How does a small protein grip a surface where exposed hydrophobic side chains sit among charged ones? The site on this target, a DUF302 domain-containing protein from a Myxococcales bacterium, is mostly helical, mixing proline, alanine, leucine and tyrosine with acidic and basic residues. A binder has to cover the nonpolar parts without stranding a charge away from water.

The target sequence: MTNELTATVPVDLTSHPERFGEIIERVTVALKAEGFGVLTDIDVQATLEAKVGATLKRYRILGACNPPLAYAALLTTPSAGLMMPCNVVVRETDVGVTVDAVNPVLGARSFGENDLMPLAEQIREKLARVLRAVEADR

The starting design, a 65-residue minibinder: SDEEELRELKAKLFAKILEAVGGNGYMTEEQKRKLKSLERVKEQLDNAKSIEEAKEVFDDYFRSQ

Predicted complex (target, then binder):
């Protein structure tokens, strides 16, 4: 597969803790360039610490939505909302930050009579470009 | 078969809907108007009582484009 939906940004977050938020901003800007707004932003680290006392590294789930494409999907397949918004995970690792985007092609295979595959492929290509832009380290 | 032909017509309609909405994250007034006309075609296609009627709905709209 020539396009992986994962980007890795090497950074020492102990020495440069501000870089995590900067990478979130880079992802948000790259998403906007592809027509996605961020509708949800879940701070999983803070939530699990508060709810169950968990200790984990920084972990954010961004819910990205391209409204015209989302409407086209819902117009054709009302249950497509089960796969919305497109989740983009930004998480701290031992070597920096990893950004994972959902692969919508896997979900589209679940929808029977209305083939969402052309839409899913278009979204996958857009998300792949987002990840490449984040890795390019502008 | 009639079922295969209908599926193909619906797939063609979906492709046109995707083209009309674009991928820029917003829609112009022209795009909104085109989408509304495609929504009417979808409604007519969903209500068609035969493959011949479905083909006429599709051809009628796209012949004038």
């Amino acid at each position: 597969m020539t396009n992986e939906l994962t980007a890795t940004v090497p950074v020492d977050l102990t020495s440069h803790p501000e870089r995590f938020g900067e990478i979130i901003e880079r992802v948000t800007v790259a998403l906007k360039a592809e027509g996605f707004g961020v509708l949800t932003d879940i701070d999983v680290q803070a939530t699990l610490e508060a709810k169950v006392g968990a200790t984990l590294k920084r972990y954010r789930i961004l819910g990205a939505c391209n409204p015209p494409l989302a409407y086209a999907a819902l117009l054709t397949t009302p249950s497509a909302g089960l796969m919305m918004p497109c989740n983009v995970v930004v998480r701290e690792t031992d070597v920096g930050v990893t950004v994972d985007a959902v692969n919508p092609v896997l979900g589209a295979r679940s929808f029977g009579e209305n083939d969402l595959m052309p839409l899913a492929e278009q979204i996958r290509e857009k998300l792949a470009r987002v990840l490449r832009a984040v890795e390019a380290d502008r | 078969s009639d079922e295969e032909e209908l599926r193909e017509l619906k797939a063609k309609l979906f492709a046109k809907i995707l083209e009309a909405v674009g991928g820029n994250g917003y829609m112009t007034e022209e795009q909104k108007r085109k989408l509304k006309s495609l929504e009417r075609v979808k409604e007519q296609l969903d209500n068609a009582k035969s493959i011949e009627e479905a083909k006429e709905v599709f051809d009628d709209y796209f012949r004038s484009q």

All structures and binding outcomes here are computed predictions, not measurements.

At the start, the binder's first helix lays F14, I17, L18 and V21 across a target patch that includes P68, A72, L75 and L119. In the following loop, binder G23 makes backbone hydrogen bonds to target N66 and K126, and binder M27 rests on target P68. The second helix brings L35, E39 and K42 to target Y71 and L75. Each new design is made from the best so far, the current lead, and compared with it.

With L18V/E39P in place, the binder is predicted to bind the target better. Binder L18 lies against target P118 and L119, whereas the shorter, branched valine sits among P68, L69, A72 and L119. In the second helix, proline gives up the glutamate's hydrogen bond to target Y71 but still packs against Y71 and L75, removing a charge from a largely nonpolar contact. The whole pose shifts: binder R7 gains a salt bridge to target D115, binder A11 also reaches D115, and binder F14 leaves target T76, L116 and L119. The gain may come from this reseating, and neither edit can be credited alone. Both are carried forward in the current lead.

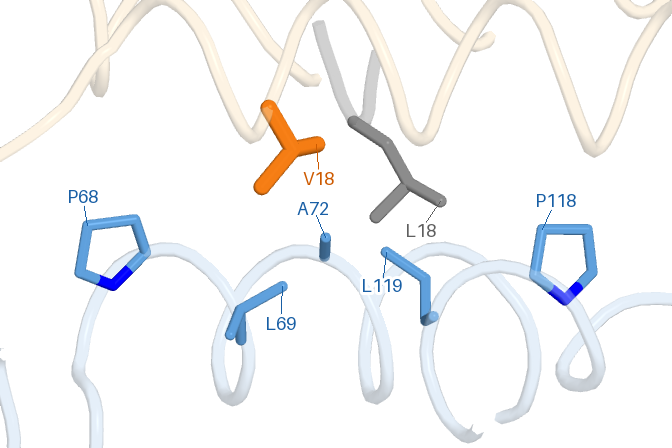
L18V beside target P68, L69, A72, P118 and L119, with the old side chain gray, the new one orange and target residues blue. Only one of the repeated predictions is pictured each time, with dashes for its possible hydrogen bonds; the text goes by what most predictions agree on, which may be fewer bonds.

Computed against the current lead, R7K/K12T/K42M is strongly negative for binding. In the first helix, binder R7 loses its salt bridge to target D115, which lysine only brushes. The other positions change little: binder 12 still grazes target P118, and binder 42 still lies against target L75 and T76. The lost bridge is the likeliest cause. Lysine keeps the charge, but lacks arginine's reach and its broad group of hydrogen-bond donors.

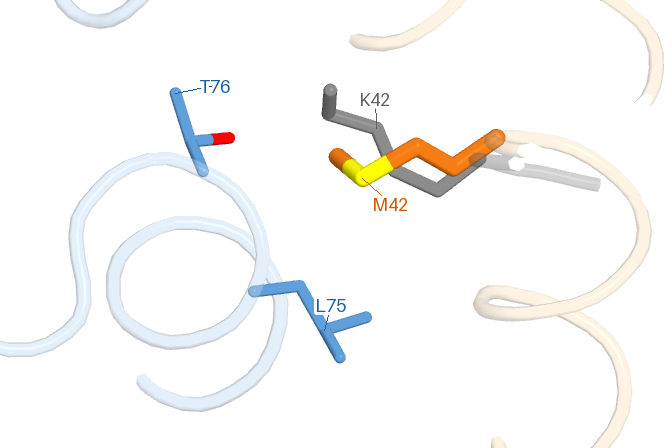
K42M beside target L75 and T76.

If V18L/L35F were made, binding would be expected to suffer. Leucine at binder 18 touches the same target residues as valine, and phenylalanine at binder 35 keeps target P68 and Y71. Binder L38 even gains contact with target A72 and L75. The contacts do not explain the loss, though both edits add bulk and may make the fit less comfortable.

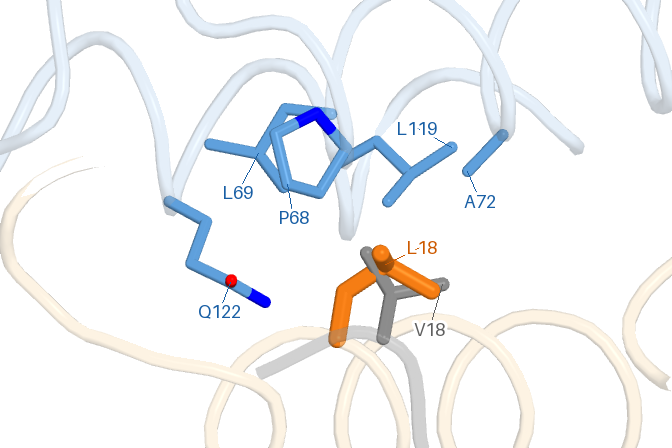
V18L among target P68, L69, A72, L119 and Q122.

The bottom line on F14S/P39H is much poorer predicted binding. In the current lead, binder F14 covers target A72, and binder P39 meets target Y71 and L75. The edited binder has no reliable placement, so there are no new contacts to read. Serine removes a large nonpolar ring from one helix while histidine adds a polar ring to the other, and either could unsettle the packing.

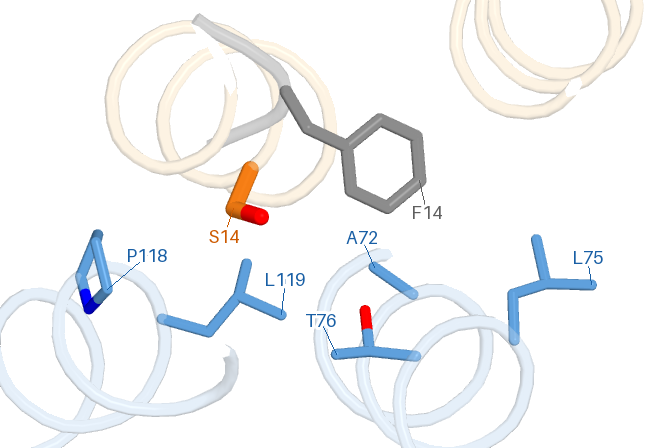
F14S laid onto the earlier design's pose, near target A72, L75, T76, P118 and L119.

Binding is modelled for V18Y/L35I/P39F, which hurts it severely. No dependable pose emerges. All three binder positions normally pack on the target stretch from P68 to L75, and two now carry aromatic rings in place of compact side chains. Crowding is a reasonable inference: extra hydrophobic surface is useful only where there is room for it.

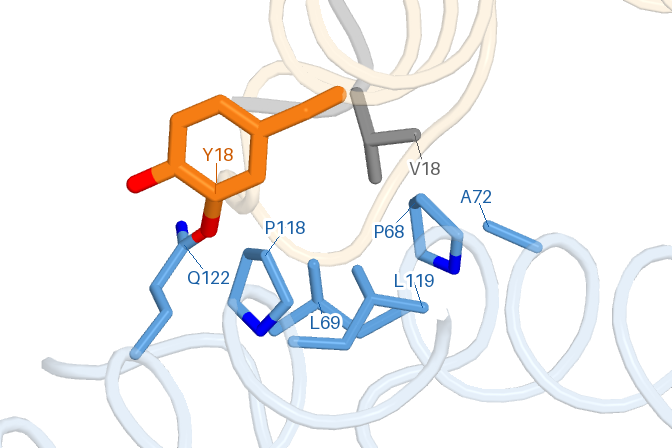
V18Y among target P68, L69, A72, P118, L119 and Q122.

With F14Y/K16E in place, the binder is predicted to bind worse. Tyrosine at binder 14 stays on target A72, adds a hydrogen bond to its backbone and reaches target L119. Binder 16 only skims target Q122 with either charge. On contacts alone this looks like a gain. One possibility is that the hydroxyl pays more to leave water than its new bond returns, but the charge reversal could also contribute.

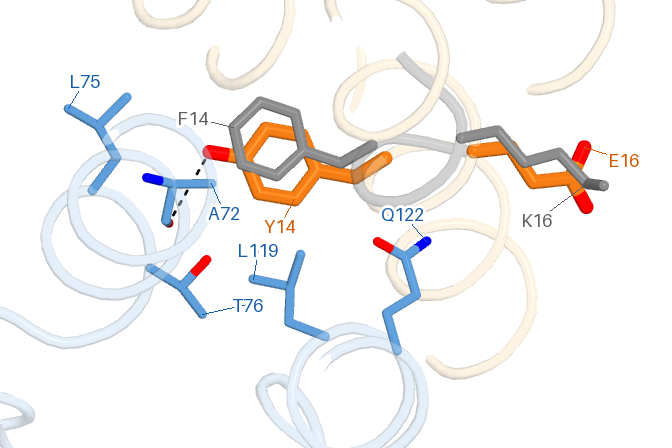
F14Y/K16E near target A72, L75, T76, L119 and Q122.

Computed against the current lead, A11S/E19D/M27F is about flat for binding. Serine at binder 11 keeps alanine's contacts with target D115 and P118. Aspartate at binder 19 settles against target Q122, which glutamate only grazes, and phenylalanine in the binder loop extends from target P68 to P67. The added contact brings no net benefit, and the edits are not kept.

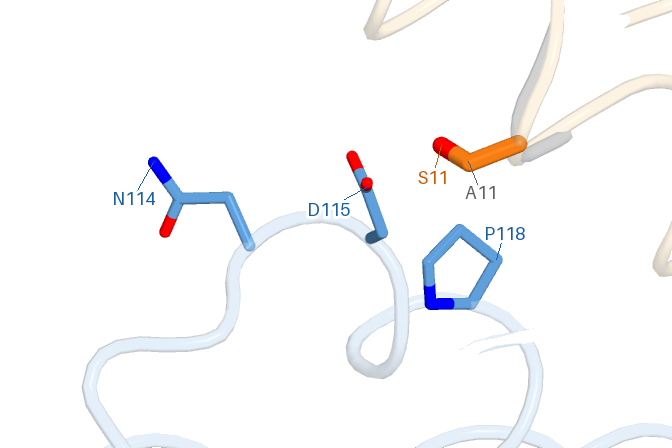
A11S beside target N114, D115 and P118.

If D2P/K12D were made, predicted binding would be essentially untouched. Binder position 2, at the start of the first helix, has no lasting contact with the target in either form, and position 12 stays at the fringe of target P118. Even a charge reversal is tolerated there, presumably because the side chain remains mostly in water. The current lead stands.

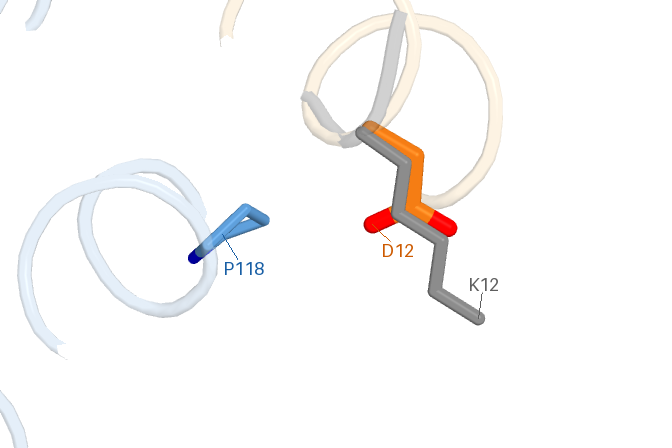
K12D near target P118.

For K12D/V18E, the bottom line is far poorer predicted binding. The binder can no longer be placed with confidence. Since K12D appears harmless in the previous design, suspicion falls on V18E. Binder V18 is surrounded by target P68, L69, A72 and L119, whose side chains offer a carboxylate nothing to replace the water it would lose.

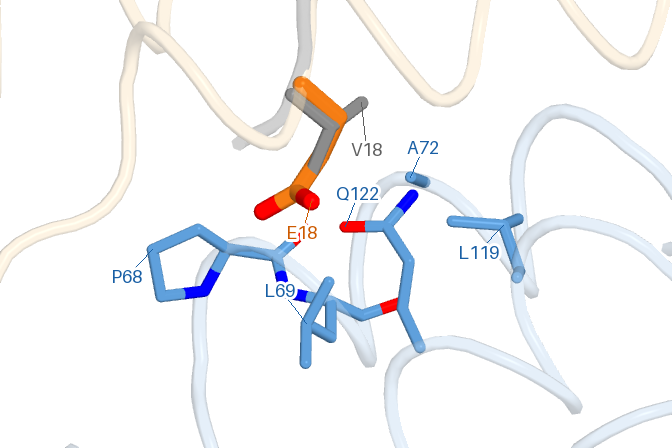
V18E among target P68, L69, A72, L119 and Q122.

Binding is modelled for E19K/G22A/Y26E, which helps it. Near the end of the first helix, two glancing contacts become steady ones: binder K19 lies against target Q122, and the new methyl of binder A22 meets target P68. Alanine also generally favors a helix more than glycine does. In the loop, binder E26 just reaches target K32 and G35, whereas tyrosine has no stable contact. Binder N24 gains a backbone hydrogen bond to target K126, while binder V18 and V21 let go of target P68. This end of the helix seems to sit better, though the edits cannot be separated. All three join L18V/E39P in the current lead.

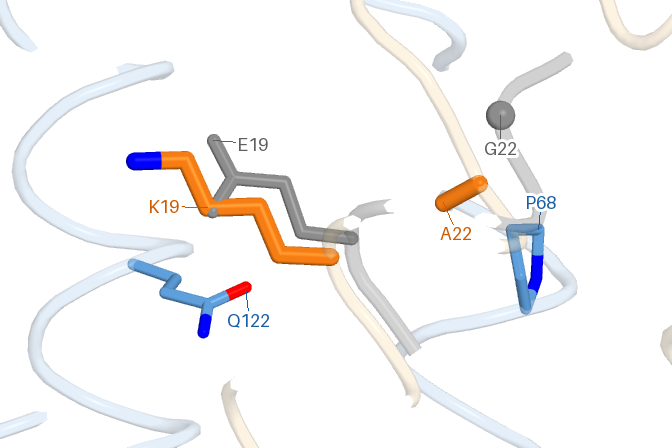
E19K/G22A beside target P68 and Q122.

With R7H/K12A/L35H in place, the binder is expected to bind much worse. In the current lead, binder R7 forms salt bridges with both E113 and D115 of the target. Histidine, shorter and mostly neutral, touches and hydrogen-bonds to D115 but makes neither bridge. Histidine at binder 35 keeps target Y71 and loses P68, and the bond from binder N24 to target K126 disappears. Binder 12 remains marginal. The result agrees with R7K in suggesting that arginine matters, although lost packing may share the blame.

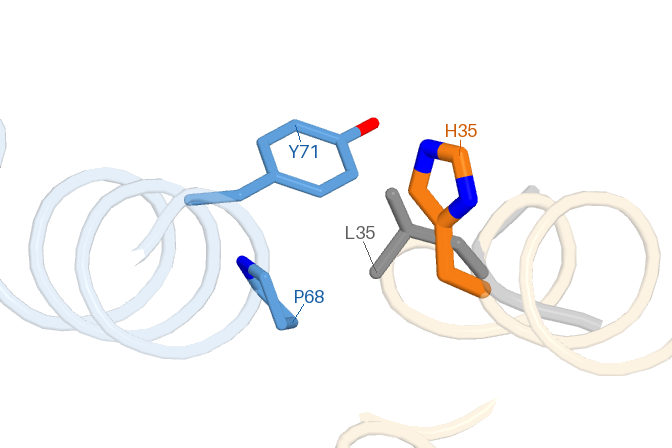
L35H beside target P68 and Y71.

Computed against the current lead, F14L/A22L/K42Y is heavily negative for binding. Before the edits, binder F14 covers target A72 and L75, binder A22 touches target P68, and binder K42 meets target T76. Afterwards there is no trustworthy pose. Leucine may be too large for a place that accepts glycine and alanine, but losing the ring at 14 or adding one at 42 could matter as much.

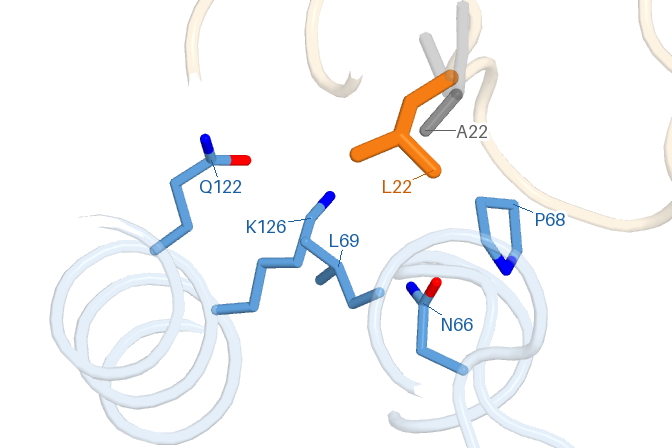
A22L near target N66, P68, L69, Q122 and K126.

If K19E/P39E were made, predicted binding would be badly compromised. Glutamates replace binder K19, against target Q122, and binder P39, against target Y71 and L75, and the pose becomes uncertain. Both are present in the starting design, so neither is forbidden outright. A charge at 39 may be harder to accommodate once the binder has shifted, which would make a residue's value depend on the edits around it.

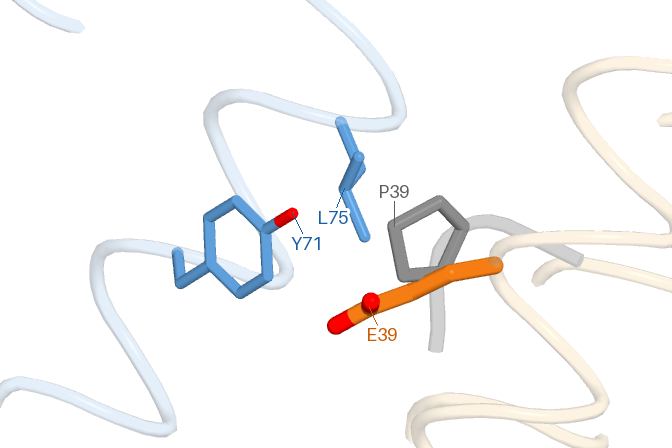
P39E beside target Y71 and L75.

The bottom line on F14R/N24Q is much weaker computed binding. No convincing complex forms in the prediction. Arginine would put a charge where binder F14 covers nonpolar target A72 and L75. Binder N24 holds target K126 through a backbone hydrogen bond, which glutamine could in principle keep, so F14R is the stronger suspect.

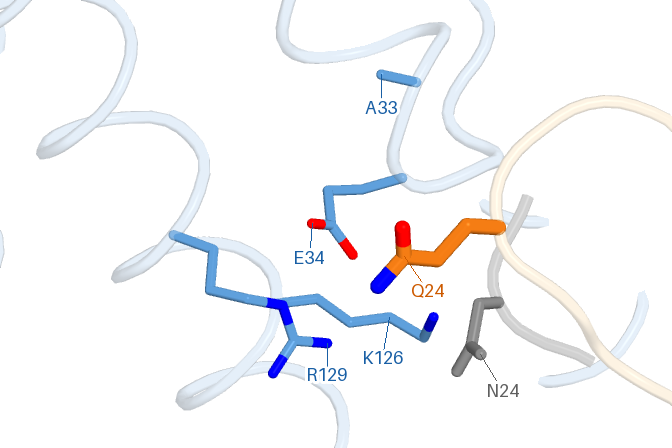
N24Q near target A33, E34, K126 and R129.

Binding is modelled for N24E/L38F, which neither clearly helps nor hurts it. Glutamate at binder 24 keeps the backbone bond to target K126 and adds salt bridges to K126 and R129, but also approaches the like charge of target E34. Phenylalanine at binder 38 keeps target Y71 and adds P68. Repulsion and the cost of shedding water may cancel these gains. The current lead is unchanged.

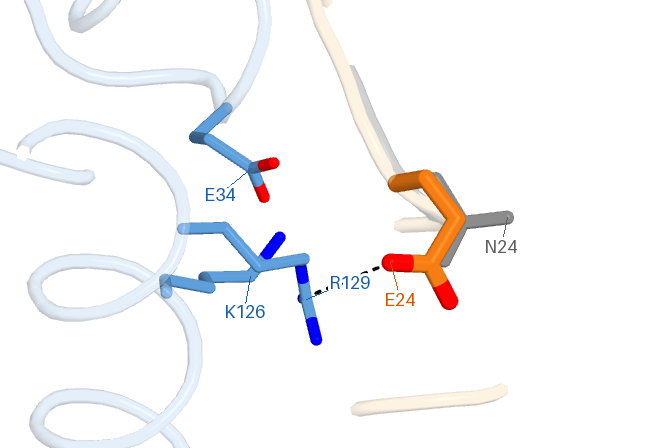
N24E beside target E34, K126 and R129.

With V18L/M27L/P39E in place, the binder is predicted to bind far worse. In the current lead, binder V18 contacts target L69, A72 and L119, binder M27 contacts target P68, and binder P39 contacts target Y71 and L75. The variant has no settled pose to compare. It reverses the earlier L18V/E39P pair, which plausibly accounts for some of the loss, though the share due to M27L is unknown.

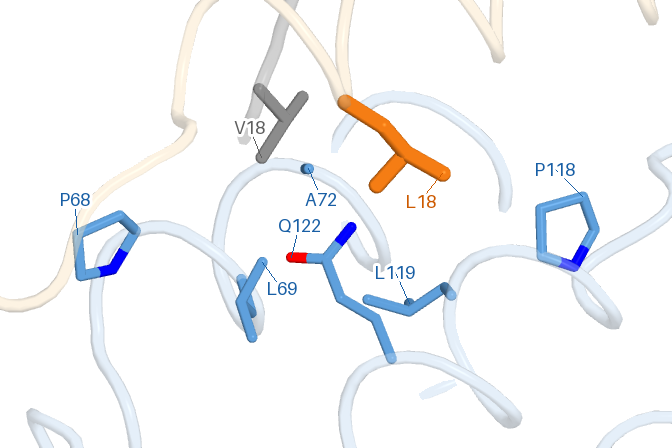
V18L among target P68, L69, A72, P118, L119 and Q122.

The best design overall carries L18V/E19K/G22A/Y26E/E39P. It has a confidently modelled interface and is predicted to bind far better than the starting design.

Its sequence: SDEEELRELKAKLFAKIVKAVAGNGEMTEEQKRKLKSLPRVKEQLDNAKSIEEAKEVFDDYFRSQ

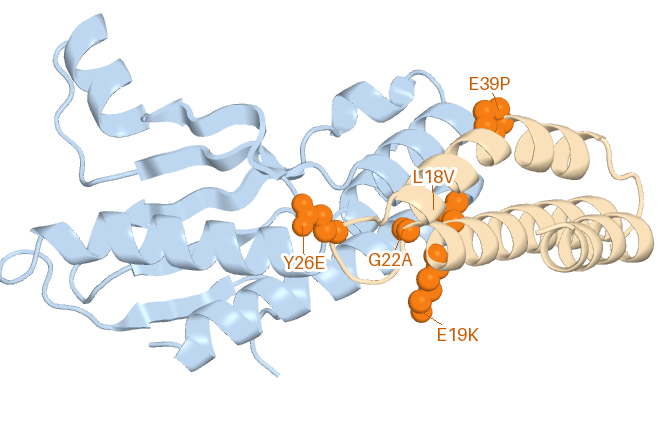
The whole final complex, with the target pale blue, the binder pale orange and the side chains that differ from the start as orange spheres.

The predictions favor a closely fitted nonpolar center. On the binder's first helix, that means phenylalanine at 14 over target A72 and L75, compact valine at 18 against target L69, A72 and L119, and small alanine at 22 on target P68. On the second helix, they favor leucine at 35 against target P68 and Y71, and proline at 39 against target Y71 and L75. Because the edits come in groups, these preferences for single positions are inferences.

Around that center, the favored binder has arginine at 7 to pair with target E113 and D115, lysine at 19 along target Q122, and a loop placed for a backbone hydrogen bond to target K126. Binder positions 2, 11, 12, 24, 27 and 38 each accept at least one substitution with little predicted effect. The changes to avoid are replacing the arginine, putting polar or charged groups into the nonpolar center, and enlarging the compact side chains at 18, 22 and 39.